Target: 3-isopropylmalate dehydratase small subunit from Dysosmobacter (possibly one domain of it), with the sequence MKEHEKSRVWLFGDNVNTDLMSPGYTWNMEWSEAKKHILVNHPRFAPEVREGDIIVAGDNFGCGSSREAAPQNLLKLGVKAVVARSFARIFFRNSIALGLPVIVSRDAASILKDGDLVSLDIENDTFQKEDGMDIGMEPYSGELLDMIKSGGMMSRLKAMKEKGEI

Starting minibinder: SQEELDKYALEEFVELLKNAGIELPESVLKQFKLIFDYAAEKVKDVFTEEDAKKTAENLFKMVERVLN

This is the structural model for those sequences.
């Protein structure tokens, strides 16, 4: 069994906005302090989140104003992916550009509970509960999958700059 | 239309790059277009002209910080 490949679920509701992911009052804080204030609408998330955990949410994840810091903060926390019934377009684009996988799943938020263990393999389009039940996800196209695997567009640009290609 | 606003957002992003003297390879610009098209396919929220400008400005700032 590959227990260390399992991801812990953090369940949120609808309309989780960018202010919750990047509160304005944290913008001048050091990361060690700022990270304590992310997604505080869930009382255990910030103190307990670990690298490889996933966020599962309902409708309209990432609503509110455009903030590249929102997906960036989730990446810095080690969040492996966000799975939601739907996303705000601006958050969705920013996340892909920064290399945070954002996955549409109709049923994940209805099936999963806070603390559940799942396996999520975006390369093979599999998303399963610990007992093997398929949850379902919308797949990425091959080119977008390659982009996400490489860390997103910003990671690619940084690599190109370091190589002198731009 | 929503497609026109997505196109406008991408065009505005490219214009911001040009005005800043940033030249990206065509293959990179096509990948940004791919992100825009995919999001438009998957997400059906209401997208305004103001949202399009903010998208362009946000992407430009991200690119600028990587390249500076």
């Amino acid at each position: 069994m590959k227990e260390h490949e399992k991801s812990r679920v953090w369940l949120f509701g609808d309309n989780v906005n960018t202010d919750l992911m990047s509160p304005g009052y944290t913008w001048n804080m050091e990361w060690s302090e700022a990270k304590k204030h992310i997604l505080v609408n869930h009382p255990r998330f910030a103190p307990e989140v670990r690298e490889g955990d996933i966020i599962v949410a309902g409708d309209n994840f990432g609503c509110g104003s455009s903030r590249e810091a929102a997906p960036q903060n989730l990446l810095k926390l080690g969040v492996k992916a966000v799975v939601a019934r739907s996303f705000a377009r601006i958050f969705f684009r920013n996340s892909i550009a920064l290399g945070l996988p954002v996955i549409v799943s109709r049923d994940a938020a209805s099936i999963l509970k806070d603390g559940d263990l799942v396996s999520l393999d975006i390369e093979n389009d599999t998303f399963q509960k610990e007992d093997g039940m398929d949850i379902g996800m919308e797949p990425y196209s091959g080119e977008l999958l390659d982009m996400i695997k490489s860390g997103g567009m910003m990671s690619r640009l940084k690599a190109m700059k370091e190589k002198g290609e731009i | 239309s929503q497609e026109e606003l997505d196109k406008y957002a991408l065009e505005e992003f490219v214009e911001l790059l040009k005005n800043a003297g940033i030249e990206l390879p065509e293959s990179v610009l096509k990948q940004f277009k791919l992100i825009f098209d995919y999001a438009a396919e998957k997400v059906k929220d209401v997208f305004t002209e103001e949202d399009a400008k903010k998208t362009a400005e946000n992407l430009f700032k991200m690119v600028e910080r990587v390249l500076n």

Every structure and every binding outcome described here comes from computation; none has been measured in the laboratory.

### Trial 1: T55Q

The binder's Thr55 sits on helix 3, where it makes only slight contact with the target's Ile90 and Arg93. The replacement puts a longer, amide-bearing side chain there.

This candidate is expected to be a stronger binder than the starting design, and T55Q is carried forward. Gln55 now packs against target Ile90 and Arg93 and hydrogen-bonds to target Asn94. The likely reason is reach combined with polarity: glutamine is long enough to cover its neighbors and can pair with an amide. The gain comes despite the loss of a backbone hydrogen bond from the binder's Val43 to target Arg89.

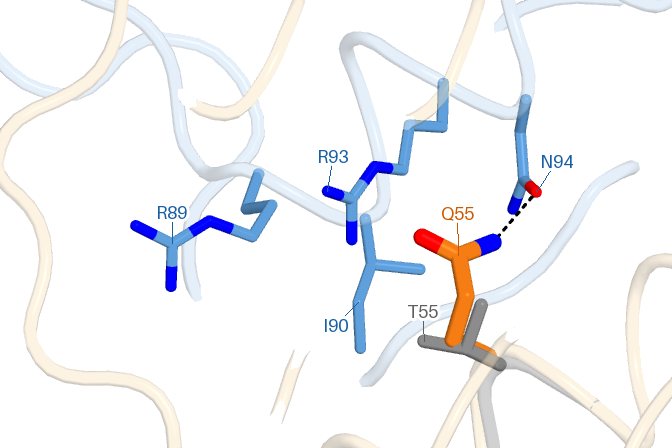
T55Q on the binder, with the old side chain gray, the new one orange, and target residues Arg89, Ile90, Arg93 and Asn94 blue. Here and below, any dashes link polar atoms that lie close in one sampled model; the discussion ignores those that don't recur across predictions.

### Trial 2: Q55K

The same helix 3 position changes again. In the running best, Gln55 packs on target Ile90 and Arg93 and hydrogen-bonds to target Asn94. Lysine is similar in length but carries a positive charge.

The replacement is predicted to be very harmful, so Gln55 stays. Lys55 lies against target Arg89 and Arg93, and the hydrogen bond to Asn94 is gone. Repulsion between like charges probably explains much of the loss. The binder's Asp6 also gives up its salt bridge with Arg93.

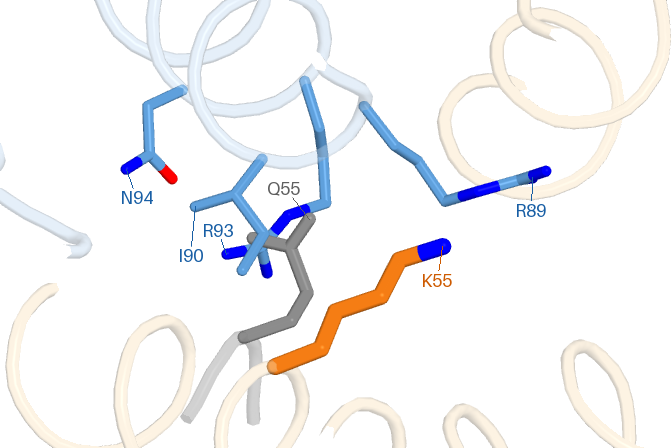
Q55K on the binder, near target residues Arg89, Ile90, Arg93 and Asn94.

### Trial 3: L24N and N58L

Two replacements come together. Leu24, in the loop before helix 2, only grazes target Leu157 and Ile166. Asn58, on helix 3, hydrogen-bonds to target Glu68. One site turns polar and the other greasy.

The pair is expected to make a weaker binder, and neither replacement is kept. Asn24 does gain a hydrogen bond to the backbone of target Glu165, but Leu58 can only pack on target Ser66. Losing a polar partner for the charged Glu68 may contribute, though the two effects cannot be separated here.

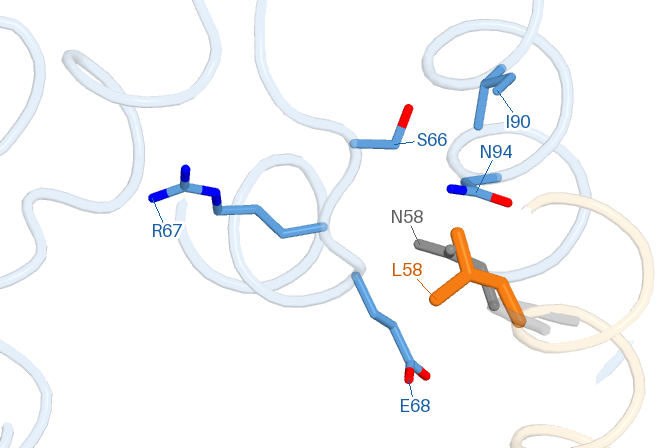
N58L on the binder, near target residues Ser66, Arg67, Glu68, Ile90 and Asn94.

### Trial 4: Y38M

Tyr38 on the binder's helix 2 packs on target Phe92, Tyr140 and Leu144, and its side chain hydrogen-bonds to the backbone of target Pro139. Methionine keeps the bulk flexible and nonpolar but gives up the ring and the hydroxyl.

The replacement is predicted to be harmless, with no clear change in either direction, and the running best stands. That is surprising, because Met38 holds no steady contact with the target. The binder's Lys42 now hydrogen-bonds to the backbone of Pro139, which may offset part of the loss, but the contacts do not fully account for the result.

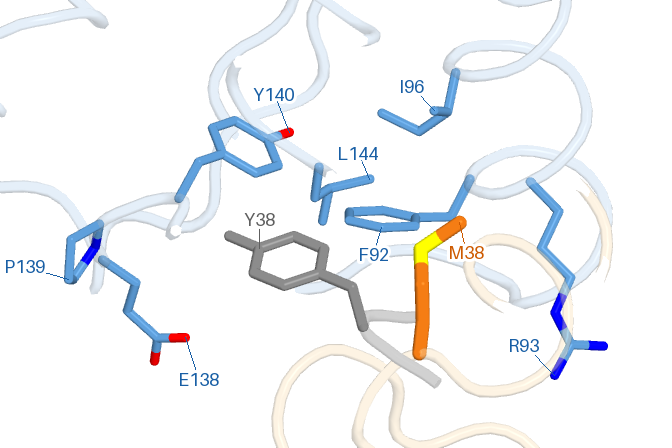
Y38M on the binder, near target residues Phe92, Arg93, Ile96, Glu138, Pro139, Tyr140 and Leu144.

### Trial 5: F32N and A39L

Both replacements are on helix 2. Phe32 packs on target Met153, Met154 and Leu157, while the small Ala39 rests against target Phe92 and Arg93. Asparagine removes a large nonpolar ring, and leucine adds bulk where there was little.

This candidate is expected to be a far weaker binder and is set aside. The model gives no dependable placement of it on the target, so new contacts cannot be described. A polar side chain facing two methionines and a leucine is a plausible cause, as is crowding at position 39, but the trial does not tell them apart.

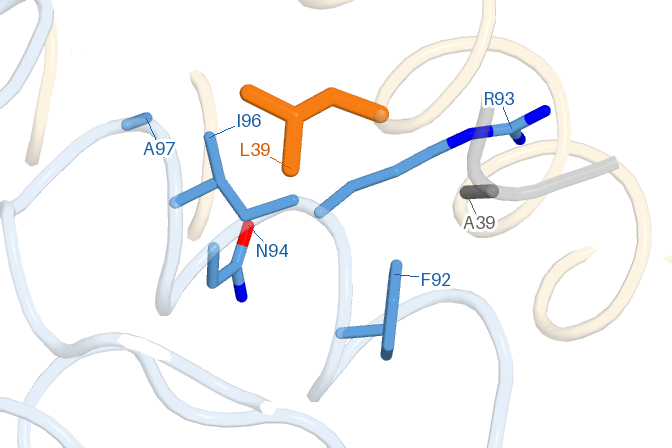
A39L laid onto the earlier design's pose, near target residues Phe92, Arg93, Asn94, Ile96 and Ala97.

### Trial 6: Y38W

Position 38 is tried with a larger aromatic. The Tyr38 being replaced packs on target Phe92, Tyr140 and Leu144 and hydrogen-bonds to the backbone of Pro139.

Predicted binding is about level with the running best, which is retained. Trp38 keeps all three packing partners and adds target Ile96, but the hydrogen bond to Pro139 disappears. Extra nonpolar contact and a lost polar one may roughly cancel.

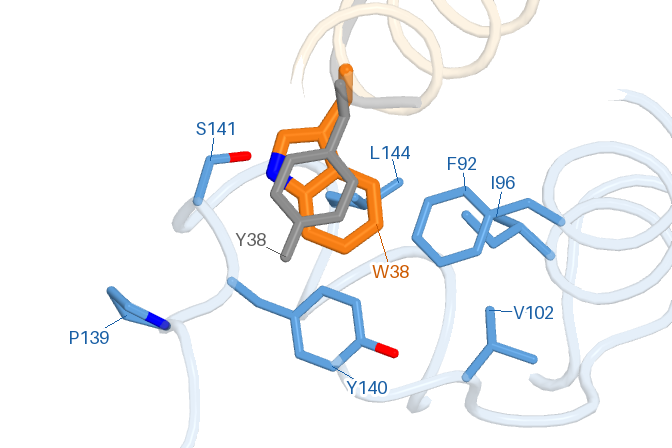
Y38W on the binder, near target residues Phe92, Ile96, Val102, Pro139, Tyr140, Ser141 and Leu144.

### Trial 7: I35M

Ile35, on the binder's helix 2, packs on target Arg93, Ile96, Met147 and Met153. Methionine is also nonpolar, but longer and unbranched.

The replacement is predicted to be neither helpful nor harmful, so Ile35 remains. Met35 still packs on Arg93 and Ile96, and it trades the two target methionines for Ala97. One nonpolar side chain standing in for another is a reasonable explanation for so little change.

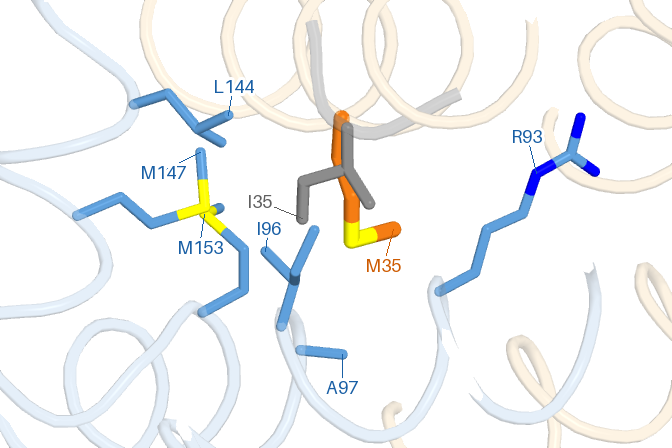
I35M on the binder, near target residues Arg93, Ile96, Ala97, Leu144, Met147 and Met153.

### Trial 8: L34I and I35V

Two neighbors on helix 2 change shape without changing character. Leu34 packs on target Glu143; Ile35 packs on target Arg93, Ile96, Met147 and Met153.

Together they are expected to bind about as well as the running best, which does not change. Ile34 keeps Glu143 and adds Met147, while Val35 retains every partner of the old isoleucine. Conserved nonpolar character probably explains the tolerance.

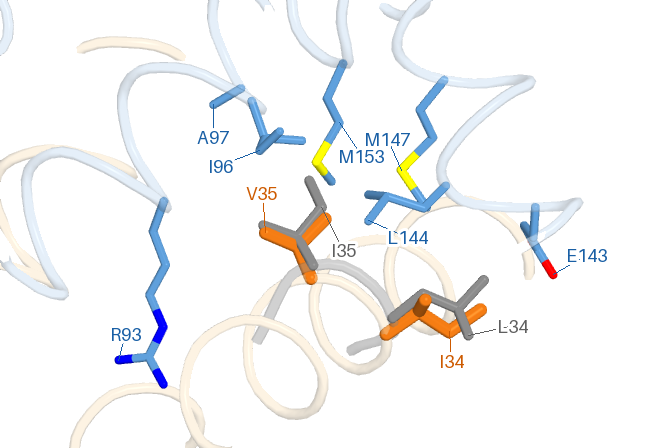
L34I and I35V on the binder, near target residues Arg93, Ile96, Ala97, Glu143, Leu144, Met147 and Met153.

### Trial 9: Y38F and D45V

Y38F removes only the hydroxyl that hydrogen-bonds to the backbone of target Pro139. D45V acts in the loop after helix 2, where Asp45 forms a salt bridge with target Arg89, hydrogen-bonds to that residue's backbone and packs on Ala88.

The pair is predicted to be harmful and is not adopted. Phe38 keeps its packing and adds Ile96, whereas Val45 hardly meets Arg89. Since methionine and tryptophan at 38 also lose the Pro139 bond without predicted cost, the missing negative charge at 45 is the likelier culprit, though not a proven one.

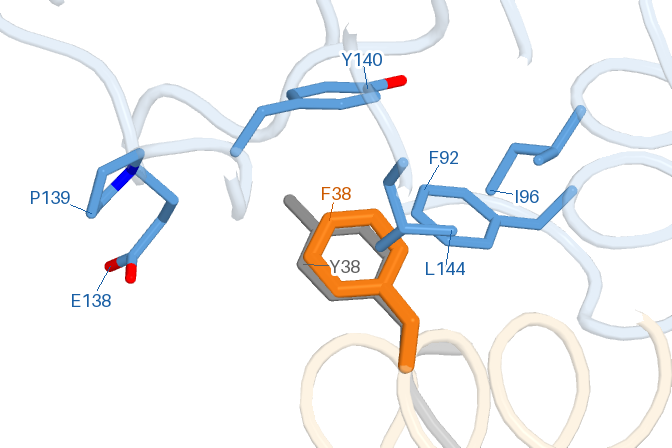
Y38F on the binder, near target residues Phe92, Ile96, Glu138, Pro139, Tyr140 and Leu144.

### Trial 10: F36L and K54E

Phe36 on helix 2 packs on target Arg93 and makes a backbone hydrogen bond to it. Lys54 on helix 3 packs on target Ser66. The replacements shrink the first side chain and reverse the charge of the second.

The candidate is expected to be a weaker binder, and the running best holds. Glu54 gains a hydrogen bond to Ser66 and packs on Ile90, but Leu36 loses its backbone bond to Arg93, and the binder's Asp6 loses its salt bridge there. Weaker engagement of Arg93 may be the reason; which replacement causes it is unclear.

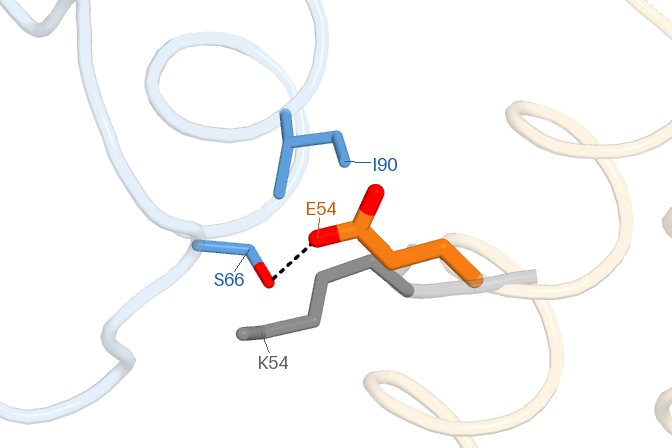
K54E on the binder, near target residues Ser66 and Ile90.

### Trial 11: Q2M and F47E

Gln2, on helix 1, hydrogen-bonds to target Arg89. Phe47, in the loop before helix 3, packs on target Arg89 and Ile90. The first replacement is nonpolar, the second acidic.

Predicted binding falls, and both original residues stay. Glu47 does form salt bridges with Arg89 and Arg93, but its packing on Ile90 is gone, and Met2 makes only faint contact with Arg89. The new charge pairs evidently do not make up for the losses, whichever of them matters most.

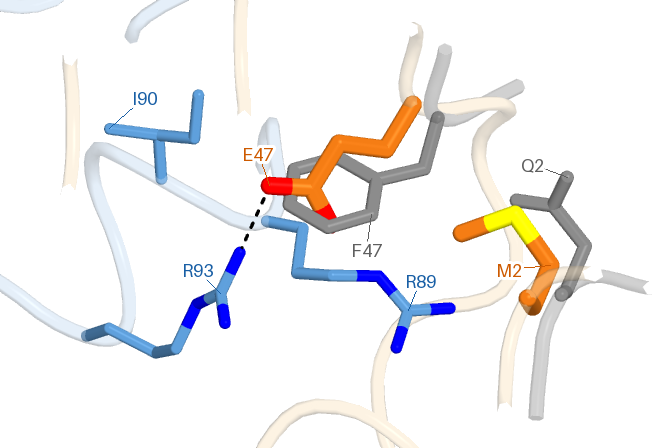
Q2M and F47E on the binder, near target residues Arg89, Ile90 and Arg93.

### Trial 12: V28T and V43I

Val28 on helix 2 packs on target Met160. Val43, in the loop that follows the helix, packs on target Arg89. Threonine is similar in size to valine but more polar; isoleucine is slightly larger.

This candidate is predicted to bind more strongly, and both replacements join the running best. Ile43 packs on Phe87, Arg89 and Phe92 and makes a backbone hydrogen bond to Arg89. Thr28 touches its surroundings only lightly. The added nonpolar reach at 43 is the more visible gain, but the pair was not split.

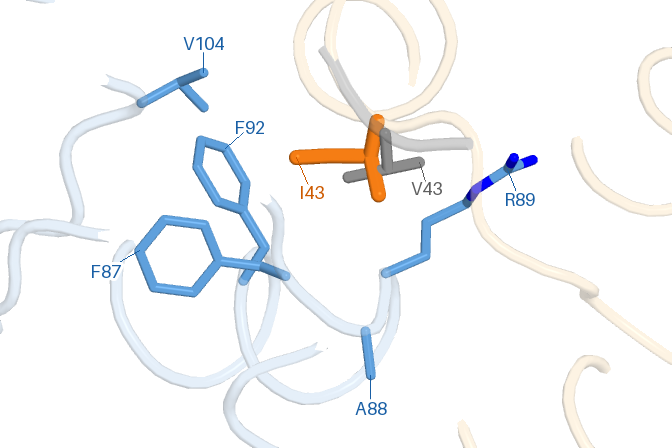
V43I on the binder, near target residues Phe87, Ala88, Arg89, Phe92 and Val104.

### Trial 13: L59M and K61N

Both replacements fall on helix 3. Leu59 lightly touches target Asn94 and Ala97, and Lys61 lightly touches target Glu68.

The pair is predicted to be helpful, and both changes are carried forward. Met59 now packs on Arg93 and Ala97, while Asn61 makes no more of Glu68 than lysine did. Methionine's longer, flexible chain may explain the improvement, though a contribution from position 61 cannot be excluded.

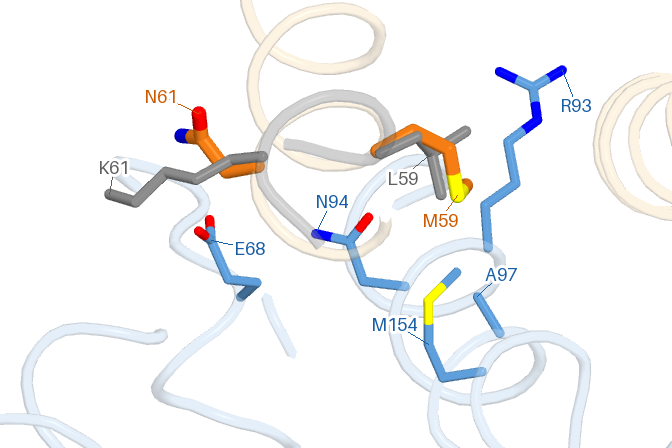
L59M and K61N on the binder, near target residues Glu68, Arg93, Asn94, Ala97 and Met154.

### Trial 14: Y38V and M62Q

Tyr38 keeps its packing on target Phe92, Tyr140 and Leu144 and its bond to the backbone of Pro139. Met62, on helix 3, packs on target Glu68, Asn94, Leu98 and Met154. Valine is much smaller than tyrosine; glutamine is close to methionine in length but polar.

The candidate is expected to be a weaker binder and is dropped. Val38 barely reaches Phe92. Gln62 hydrogen-bonds to Asn94 and keeps most of its packing. Valine's small size may be to blame, but the polar change at 62 remains a possible cause.

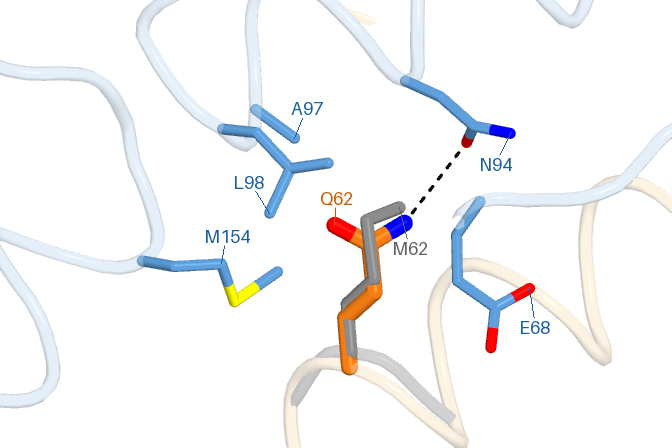
M62Q on the binder, near target residues Glu68, Asn94, Ala97, Leu98 and Met154.

### Trial 15: L24K and F36M

Leu24 again makes only light contact with target Leu157 and Ile166, and Phe36 packs on target Arg93 with a backbone hydrogen bond to it. Lysine brings charge to the loop; methionine replaces the ring on helix 2.

The pair is predicted to be severely harmful, and the running best is unchanged. Lys24 packs on Ile166 and Met36 still packs on Arg93, but the backbone bond is missing, and the binder's Asp6 loses its salt bridge with Arg89. Fewer polar and charged links to the two arginines may explain the drop, with neither replacement singled out.

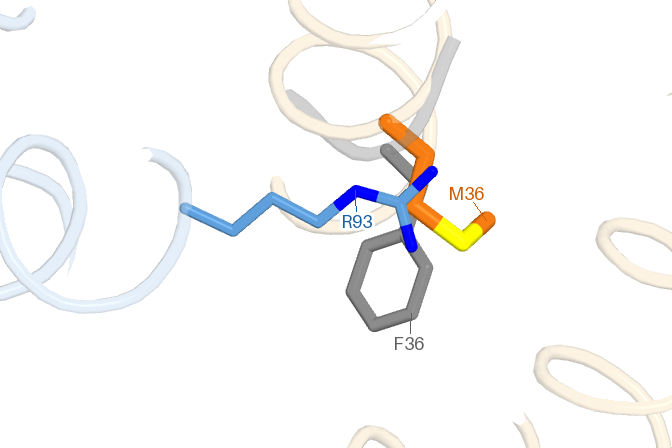
F36M on the binder, near target residue Arg93.

### Trial 16: F32W and F36I

Phe32 packs on target Met153, Met154 and Leu157; Phe36 packs on target Arg93 and holds its backbone bond. Tryptophan enlarges the first ring, and isoleucine removes the second.

This candidate is expected to bind less well, so neither replacement is adopted. Trp32 packs only on Met153, while Ile36 keeps both contacts with Arg93. The larger ring may fit this nonpolar patch poorly, but a share from position 36 cannot be ruled out.

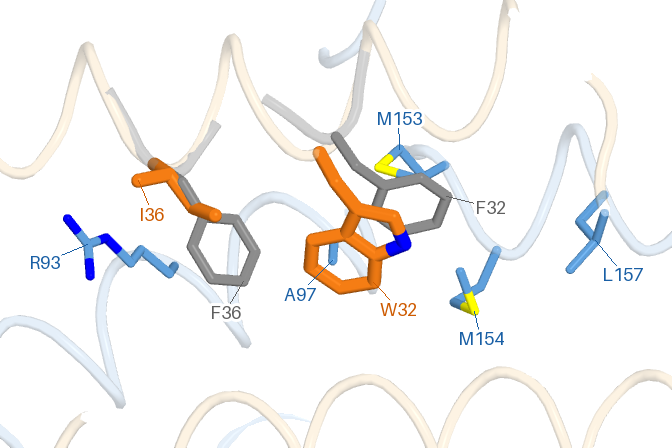
F32W and F36I on the binder, near target residues Arg93, Ala97, Met153, Met154 and Leu157.

### The final design

The overall best carries T55Q, V28T, V43I, L59M and K61N, and is expected to be a far stronger binder than the starting design: SQEELDKYALEEFVELLKNAGIELPESTLKQFKLIFDYAAEKIKDVFTEEDAKKQAENMFNMVERVLN

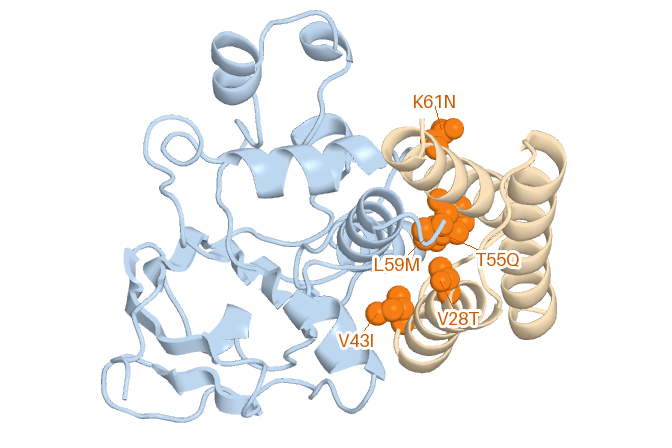
The whole final complex, with the target pale blue, the binder pale orange, and the side chains that differ from the start shown as orange spheres.

### What this target wants from a binder

The predictions favor a binder that treats target Arg89 and Arg93 as anchors. Asp6 and Asp45 meet them with negative charge, and the one candidate lacking Asp45 is predicted to be weaker. More acid is not automatically better: F47E and K54E both appear in weaker candidates, each alongside another change.

Position 55 gives the clearest lesson, since it was changed alone twice. It favors a long, neutral, polar side chain that reaches target Asn94, and lysine beside the arginines is to be avoided.

Along helix 2, Phe32 faces target Met153, Met154 and Leu157. Both candidates that change it do worse, so phenylalanine is the safe choice. The same holds for Phe36, although it was never tested alone. Position 35 accepts isoleucine, methionine or valine, which suggests that it needs nonpolar character more than an exact shape. Position 38 tolerates tyrosine, tryptophan or methionine; valine is doubtful.

Isoleucine at 43 and methionine at 59 extend nonpolar contact and arrive in improved candidates, but each shares the credit with a partner. Asn58 and Met62, near target Glu68 and Asn94, are best left alone until they are tested singly.